Designing a minibinder against a Youngiibacter YdhG-like protein

A loop tryptophan was the landmark of this site on the YdhG-like domain-containing protein from Youngiibacter, a surface that also presented several lysines and arginines. The binder was an 88-residue miniprotein. All structures and binding effects described here came from computer prediction, not laboratory measurement.

Target sequence: MADKPKTVEEYVEALPENARRHFMEMMAILSETAPEASISLKWGTPAFSYDRILFTVAAYKKHMNFCPTPSVISECRDELISQKVTDCALQIPYDKPIPAETVRKLAECRIKDLVENDARWM

Starting binder: SMTEKEKIEYALSLAEDTLEEVEKEFPDLELDFKDAYLEEEEYPNYKILSLKLPITNFEDNIYGPGIMIILIVNKEGTVVKSGFYLLA

Structure prediction before any mutation:
């Protein structure tokens, strides 16, 4: 019955309470790191963009995924040893603090890849 | 000009081999081809089609789980590279 969110605001408002505060903190870190990025829904999830997609943040039941691209995850794997990752994303459980320094570094790597090399998303 | 639905149907037709690989790796996932999402990015000599198929039998109750299919298509309309990722 629930309609899909059409805006980032609707997406965040629809999140369960255990996720919302953590997710908004994540959005703030990324906005601070990429203050010129536009934020919209792509694939039904918040996406930060310059002329191209930078990264996405998706909320799941017990964790959120920050996807800065598979290339950035692979490139920065030494800095991710203590973190839970997929092929394309850093996974951040809602019951653990956001590793803000790690998130900033991954976001900066993706920004550099795009700005310097026009690197594709995924 | 193509509608969004027609663009998605075209992307699905280009993804036939990749969908076979998805089925092999994730044989128990049910995918929603009717509510697929597509984003397209243009580059000088190719374009990227990023197609998300929602998973309908996933127990996560937040709008997110899916299979992301990435297709790199040259100017002639040929898929020259492809891949997929589980979004969960």
């Amino acid at each position: 019955m629930a309609d899909k969110p059409k805006t980032v605001e609707e997406y965040v408002e629809a999140l369960p309470e255990n996720a919302r505060r953590h997710f908004m903190e994540m959005m703030a870190i990324l906005s601070e790191t990429a203050p010129e990025a536009s934020i919209s829904l792509k694939w039904g999830t918040p996406a930060f963009s310059y002329d191209r997609i930078l990264f996405t943040v998706a909320a799941y039941k017990k964790h959120m995924n920050f996807c800065p691209t598979p290339s950035v995850i692979s490139e920065c794997r030494d800095e991710l040893i203590s973190q839970k990752v997929t092929d394309c994303a850093l996974q951040i459980p809602y019951d653990k603090p956001i590793p803000a320094e790690t998130v900033r570094k991954l976001a900066e790597c993706r920004i550099k890849d795009l700005v310097e090399n026009d690197a594709r998303w995924m | 000009s193509m509608t969004e639905k027609e663009k998605i149907e075209y992307a699905l037709s280009l993804a036939e081999d990749t969908l076979e690989e998805v089925e092999k790796e994730f044989p128990d996932l049910e995918l929603d081809f009717k509510d697929a999402y597509l984003e397209e990015e243009e580059y000088p000599n190719y374009k990227i089609l990023s197609l998300k198929l929602p998973i309908t039998n996933f127990e996560d109750n937040i709008y997110g789980p899916g299979i992301m299919i990435i297709l790199i298509v040259n100017k002639e309309g040929t898929v020259v590279k492809s891949g997929f990722y589980l979004l969960a």

Each design made swaps in the baseline, the best binder up to that point, and was compared with it. Swapped residues always belonged to the binder.

The first design had tyrosine in place of Glu39, valine in place of Glu42, lysine in place of Ile48 and leucine in place of Asp60. It was predicted to be a much weaker binder, and no reliable complex emerged. Glu39, in the first strand, had formed a salt bridge with target Lys42, and Ile48 had lain against target Arg120. Losing a charge pair while adding a repulsion may have hurt.

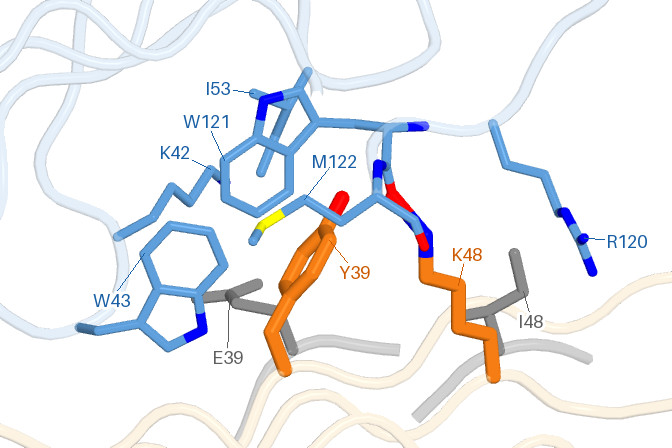
Tyrosine in place of Glu39 and lysine in place of Ile48 near target Lys42, Trp43 and Arg120, with old side chains gray, new ones orange and the target blue. Each close-up shows one of several predicted models, with close polar atoms joined by dashes; the discussion ignores those that don't recur across predictions.

For proline in place of Asp35, aspartate in place of Glu42, lysine in place of Tyr46 and arginine in place of Lys52, the computed verdict was a large loss. The binder could not be placed with confidence. Proline could not reproduce the salt bridge from loop residue Asp35 to target Lys4, and Lys52 had hydrogen-bonded to the backbone of target Trp43.

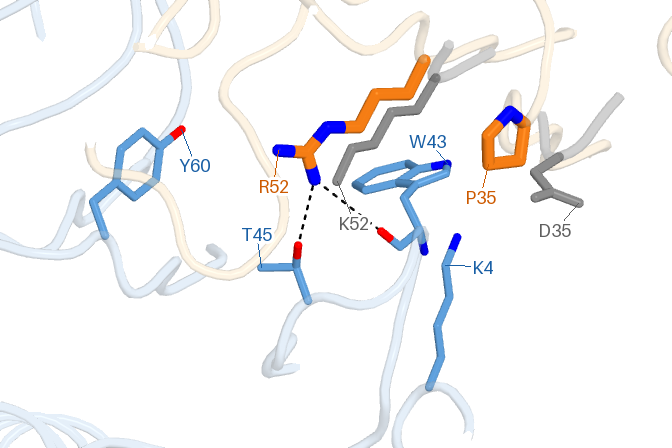
Arginine in place of Lys52 and proline in place of Asp35, near target Lys4 and Trp43.

Valine in place of Tyr46 with glutamine in place of Met68 had a strongly unfavorable predicted effect, leaving the binding mode uncertain. Tyr46 had lacked a stable contact, whereas Met68, in the third strand, had rested against target Trp43 and Trp121. A polar amide may have suited those rings poorly.

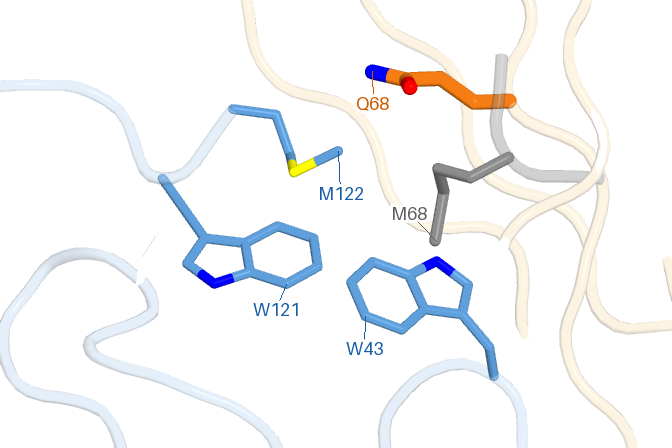
Glutamine in place of Met68, beside target Trp43, Trp121 and Met122.

With glutamate in place of both Tyr43 and Ile72, modelled binding weakened. The new acids formed salt bridges with target Arg52 and Arg120, respectively. However, the tyrosine's packing was gone, as were hydrogen bonds from binder Glu41 and Glu42 to target Ile53 and Arg52. The charge pairs apparently did not compensate.

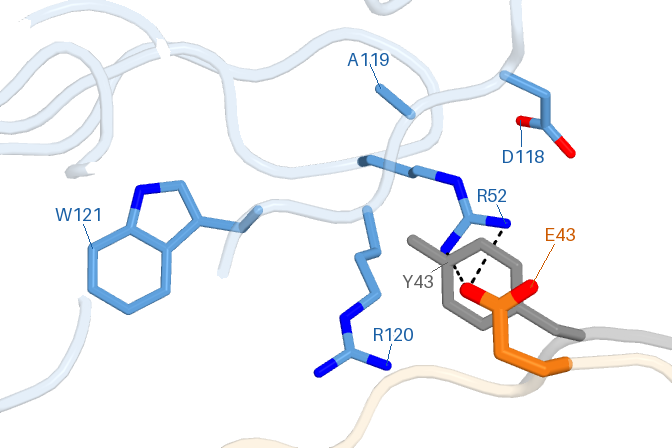
Glutamate in place of Tyr43, near target Arg52, Asp118 and Arg120.

When proline in place of Ile62 and lysine in place of Ile72 were introduced, predicted binding improved. The direct contacts did not explain this: proline gave up packing against target Pro16, Ala59 and Tyr60, and lysine brought a like charge near target Arg120. Binder Asn61 did gain a hydrogen bond to the backbone of target Ala59, so proline may have helped shape their loop. This design became the baseline.

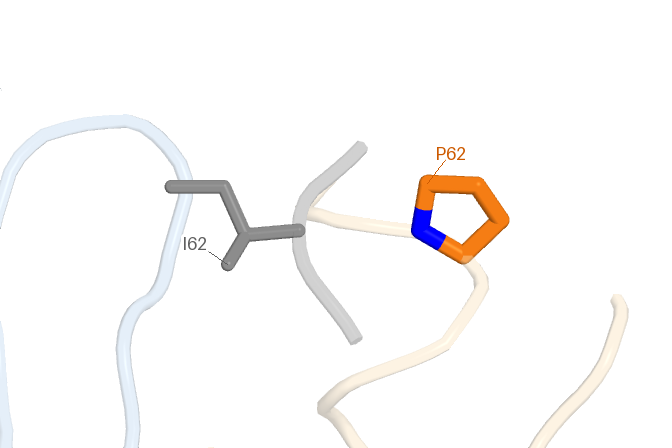
Proline in place of Ile62, with no target residue near enough to show.

The next design used isoleucine in place of Tyr43, valine in place of Ser50, leucine in place of Tyr63 and leucine in place of Ala88. Together they sharply reduced predicted binding and gave no dependable pose. Ser50 had hydrogen-bonded through its backbone to target Trp43, where a branched side chain may have caused crowding. The tyrosine rings that had met target Arg52, Arg120 and Lys4 were also removed.

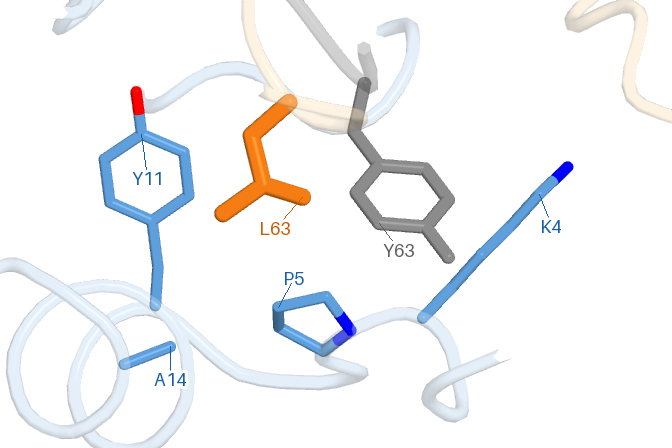
Leucine in place of Tyr63, near target Lys4 and Pro5.

A design with aspartate in place of Asn61, glutamate in place of both Val79 and Ser82, and arginine in place of Leu87 was a weaker predicted binder than the baseline. Glu82 paired with target Arg120, but the binder shifted. Its hydrogen bonds to the backbones of target Trp43, Ala59 and Lys61 disappeared, plausibly costing more than the salt bridge returned.

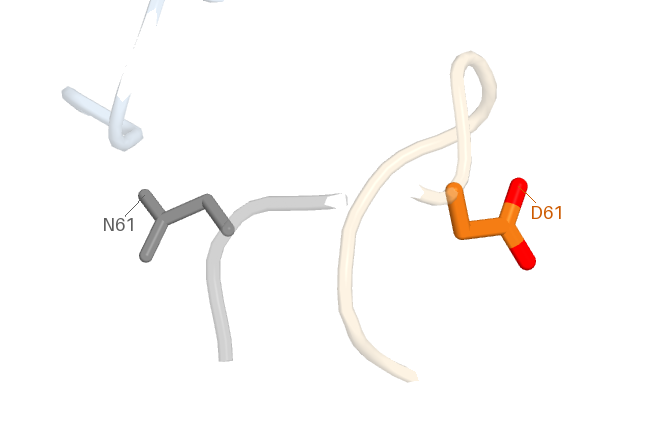
Aspartate in place of Asn61, with no target residue within drawing range.

For lysine in place of Glu41, valine in place of Glu42, histidine in place of Tyr63 and glutamate in place of Tyr85, the prediction was a heavy loss, without a trustworthy complex. Lysine reversed a charge close to target Arg52. Glutamate put an acid where Tyr85, in the fourth strand, had covered target Pro70, Asp87 and Met122. Either could have contributed.

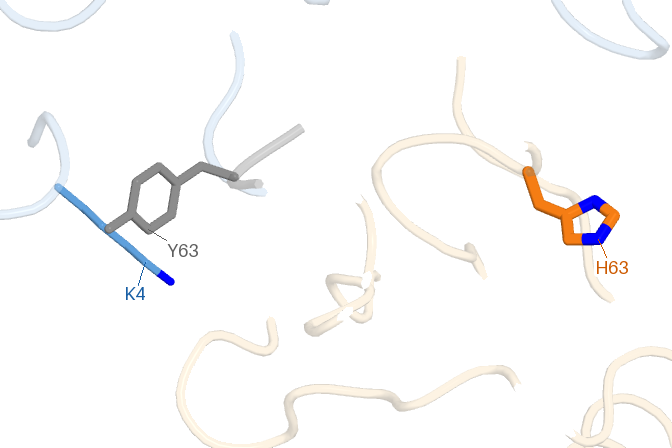
Histidine in place of Tyr63, beside target Lys4.

The computed effect of leucine in place of Tyr37, glycine in place of Ser50, methionine in place of Phe58 and arginine in place of Tyr63 was favorable. Leu37 still lay against target Trp43, and Gly50 kept the backbone hydrogen bond to it, perhaps leaving the ring more room. Arg63 reached target Pro5 as well as Lys4, while Met58 made no lasting contact. No swap could be credited alone, and all four entered the baseline.

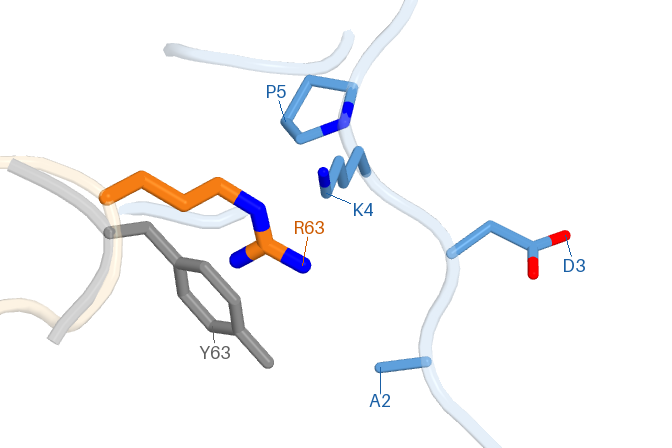
Arginine in place of Tyr63, alongside target Ala2, Asp3, Lys4 and Pro5.

With histidine in place of Leu38, arginine in place of Glu41, phenylalanine in place of Tyr43 and alanine in place of Glu59, predicted binding fell steeply. No convincing pose was found. Glu41 had leaned on target Arg52 and hydrogen-bonded to the backbone of target Ile53, and arginine would probably have been repelled there.

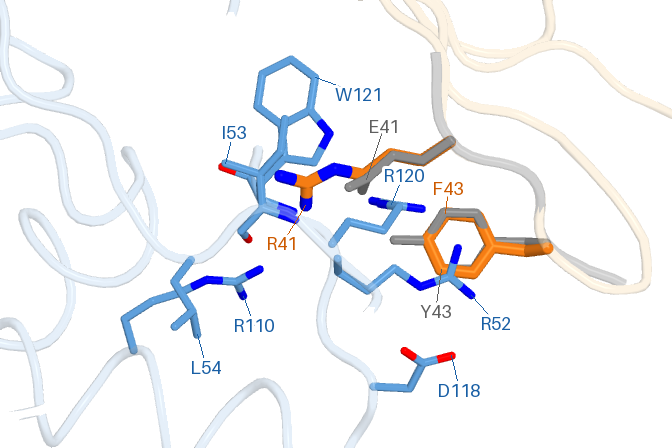
Arginine in place of Glu41 and phenylalanine in place of Tyr43, near target Arg52, Ile53 and Arg120.

Introducing threonine in place of Glu41 and glutamine in place of Glu59 was expected to weaken binding. Threonine still touched target Arg52 but lost the bond to Ile53, possibly because it was too short. Gln59, in a loop, only grazed target Lys61.

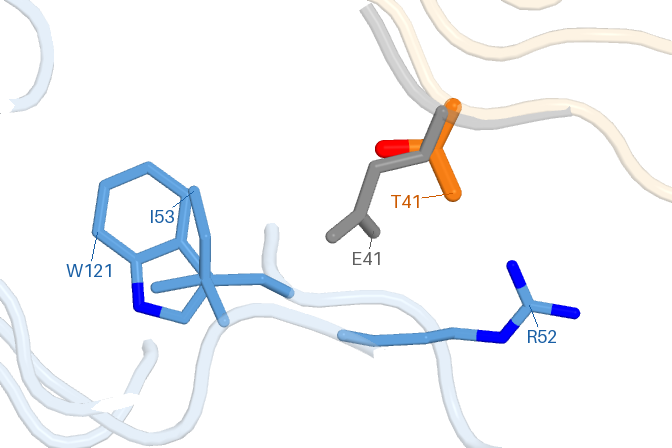
Threonine in place of Glu41, near target Arg52 and Ile53.

Another design carried glutamate in place of both Asp17 and Asp60, threonine in place of Gly64 and histidine in place of Ala88. These greatly reduced modelled binding. The binder moved, its positions 60 and 64 let go of target Tyr60, and its position 88 lost backbone bonds to target Asn65 and Gln91. Position 17, in the helix, had no steady contact either way.

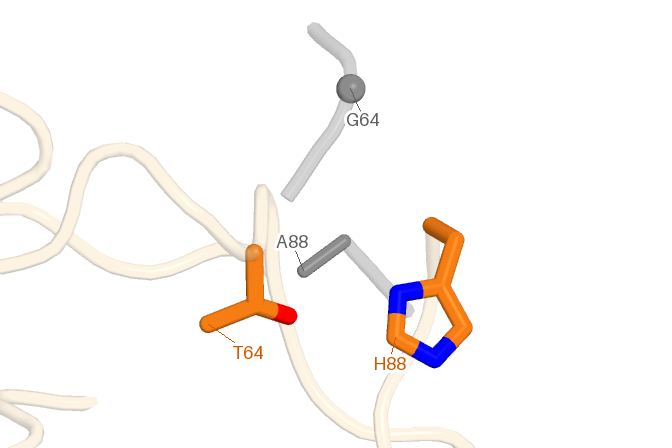
Histidine in place of Ala88 and threonine in place of Gly64, with no target residue close enough to draw.

A design with lysine in place of Glu16 and histidine in place of Ala88 was predicted to be equivalent to the baseline, which was retained. Lys16 did not engage the target. His88 kept the terminal backbone bonds, added one to target His63 and touched target Thr86. Histidine alone was therefore unlikely to explain the preceding loss.

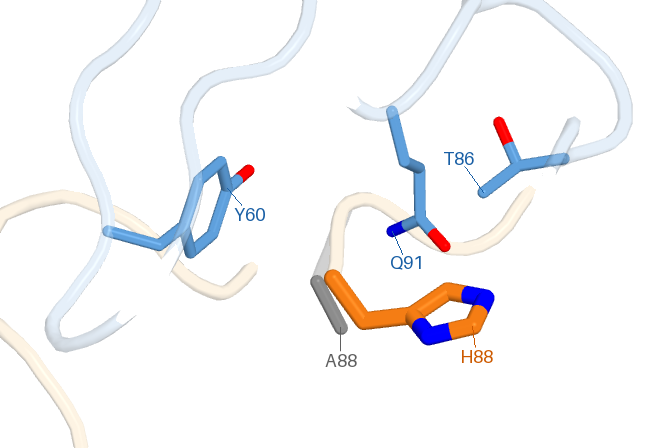
Histidine in place of Ala88, near target Tyr60, Thr86 and Gln91.

For valine in place of Glu41 and tyrosine in place of Asn61, the computed result was a large loss. Valine stayed against target Arg52 but had no polar group to offer Ile53. Tyrosine merely brushed target Tyr60 and Lys61, forfeiting the bond to Ala59. Losing both anchors to the target backbone was a plausible cause.

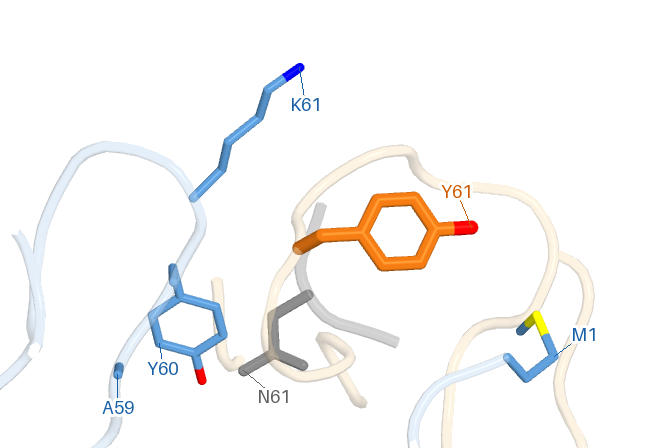
Tyrosine in place of Asn61, near target Ala59, Tyr60 and Lys61.

Valine in place of Leu38 with asparagine in place of Glu41 had an unfavorable predicted effect. Position 38 remained marginal to target Trp43. Asparagine hardly reached target Arg52 and missed Ile53, suggesting that polarity could not replace glutamate's length and charge.

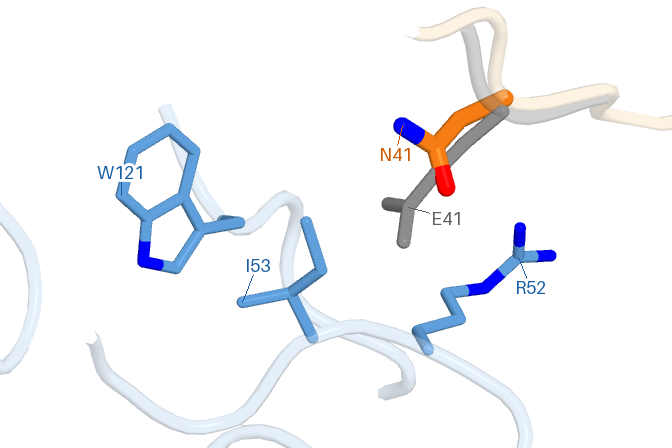
Asparagine in place of Glu41, near target Arg52 and Ile53.

With lysine in place of Glu41, glutamine in place of Leu51, and phenylalanine in place of both Arg63 and Leu87, modelled binding weakened greatly. The new rings reached target Ala14 and Trp121, respectively. Yet Lys41 abandoned target Arg52 and Ile53, and binder Glu42 lost its backbone bond to Arg52. Extra packing apparently could not offset this.

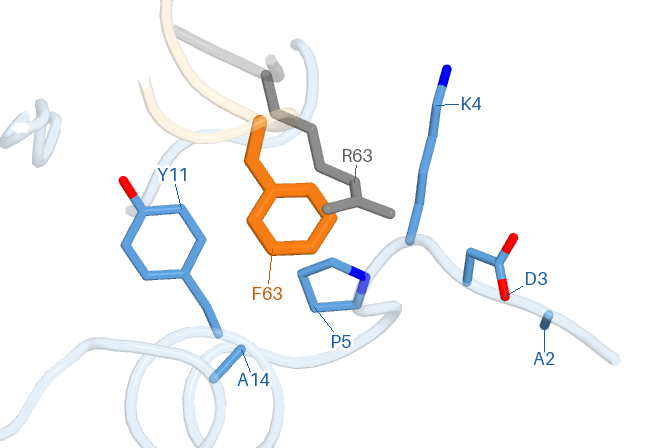
Phenylalanine in place of Arg63, near target Lys4, Pro5 and Ala14.

When alanine in place of Leu51, arginine in place of Lys52, phenylalanine in place of Pro65 and leucine in place of Lys72 were introduced, predicted binding dropped sharply. The complex was too uncertain to reveal why. Lys52 had lain against target Trp43 and Pro65 against target Tyr60, so larger side chains may have fitted poorly.

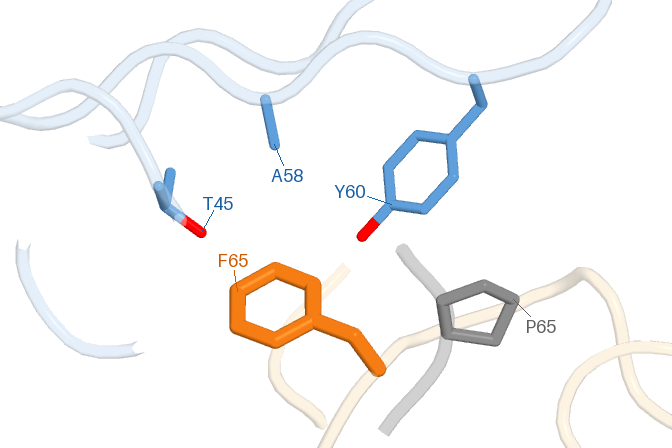
Phenylalanine in place of Pro65, near target Thr45, Ala58 and Tyr60.

Aspartate in place of Tyr43 with isoleucine in place of Met68 did essentially nothing to predicted binding, and neither was kept. Ile68 preserved the nonpolar contact with target Trp43, and Asp43 bridged target Arg52 and Arg120. Binder Glu41 traded its bond to target Ile53 for one to the Trp121 backbone and a salt bridge with Arg52, perhaps an even exchange.

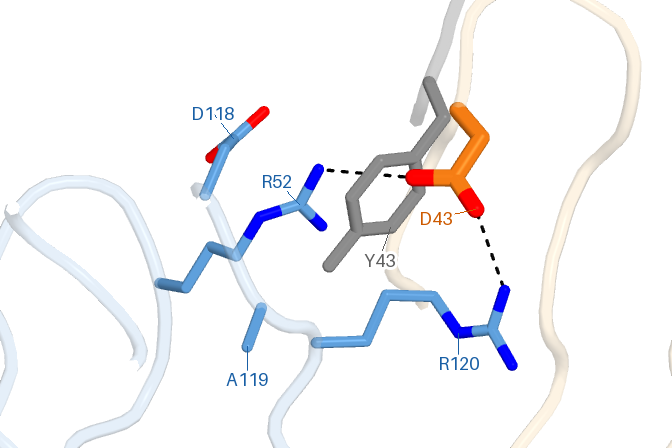
Aspartate in place of Tyr43, near target Arg52 and Arg120.

A design with aspartate in place of Ile48 and tyrosine in place of Gly64 was modelled as binding about as well as the baseline. Asp48 gained a salt bridge with target Arg120, while position 64 lost its backbone bond to target Tyr60 and binder Asn61 released target Ala59. Gains and losses may have cancelled, and the baseline stood.

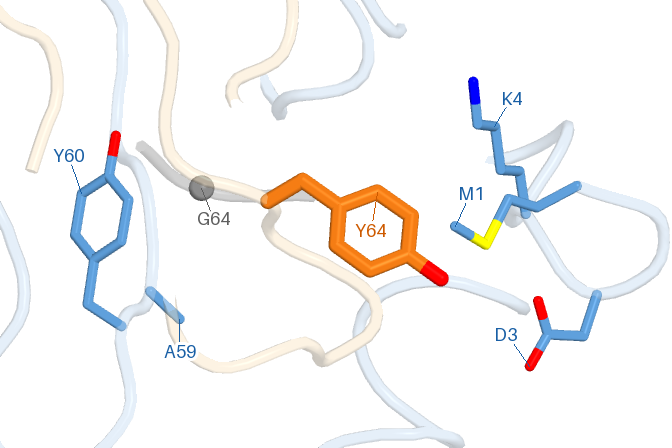
Tyrosine in place of Gly64, near target Lys4, Ala59 and Tyr60.

The best design overall thus combined Leu37, Gly50, Met58, Pro62, Arg63 and Lys72. It had a confidently modelled interface and was predicted to bind better than the starting binder.

Final binder: SMTEKEKIEYALSLAEDTLEEVEKEFPDLELDFKDALLEEEEYPNYKILGLKLPITNMEDNPRGPGIMIILKVNKEGTVVKSGFYLLA

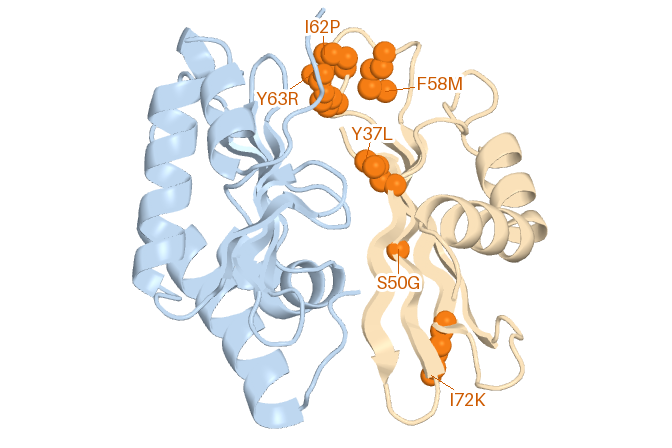
The final complex, with the target pale blue, the binder pale orange and side chains that differ from the start as orange spheres.

The predictions favored surrounding target Trp43 with nonpolar contacts from binder Leu37 and methionine or isoleucine at 68, alongside Lys52 and a small residue at 50. Binder Asp35 and Glu39 supplied acids for target Lys4 and Lys42. Near target Arg52, the most consistent preference was for glutamate at binder position 41: every design replacing it fared worse, although each carried other swaps. Tyrosine or aspartate served at binder position 43, and isoleucine or aspartate at 48.

Around target Ala59 and Tyr60, the models favored a loop with Asp60, Asn61, Pro62 and Pro65. Binder Tyr85 covered target Pro70, and alanine or histidine at 88 bonded through its backbone to target Asn65 and Gln91. They argued against positive charge at binder position 41, and against counting on new salt bridges or aromatic contacts that came at the expense of backbone hydrogen bonds.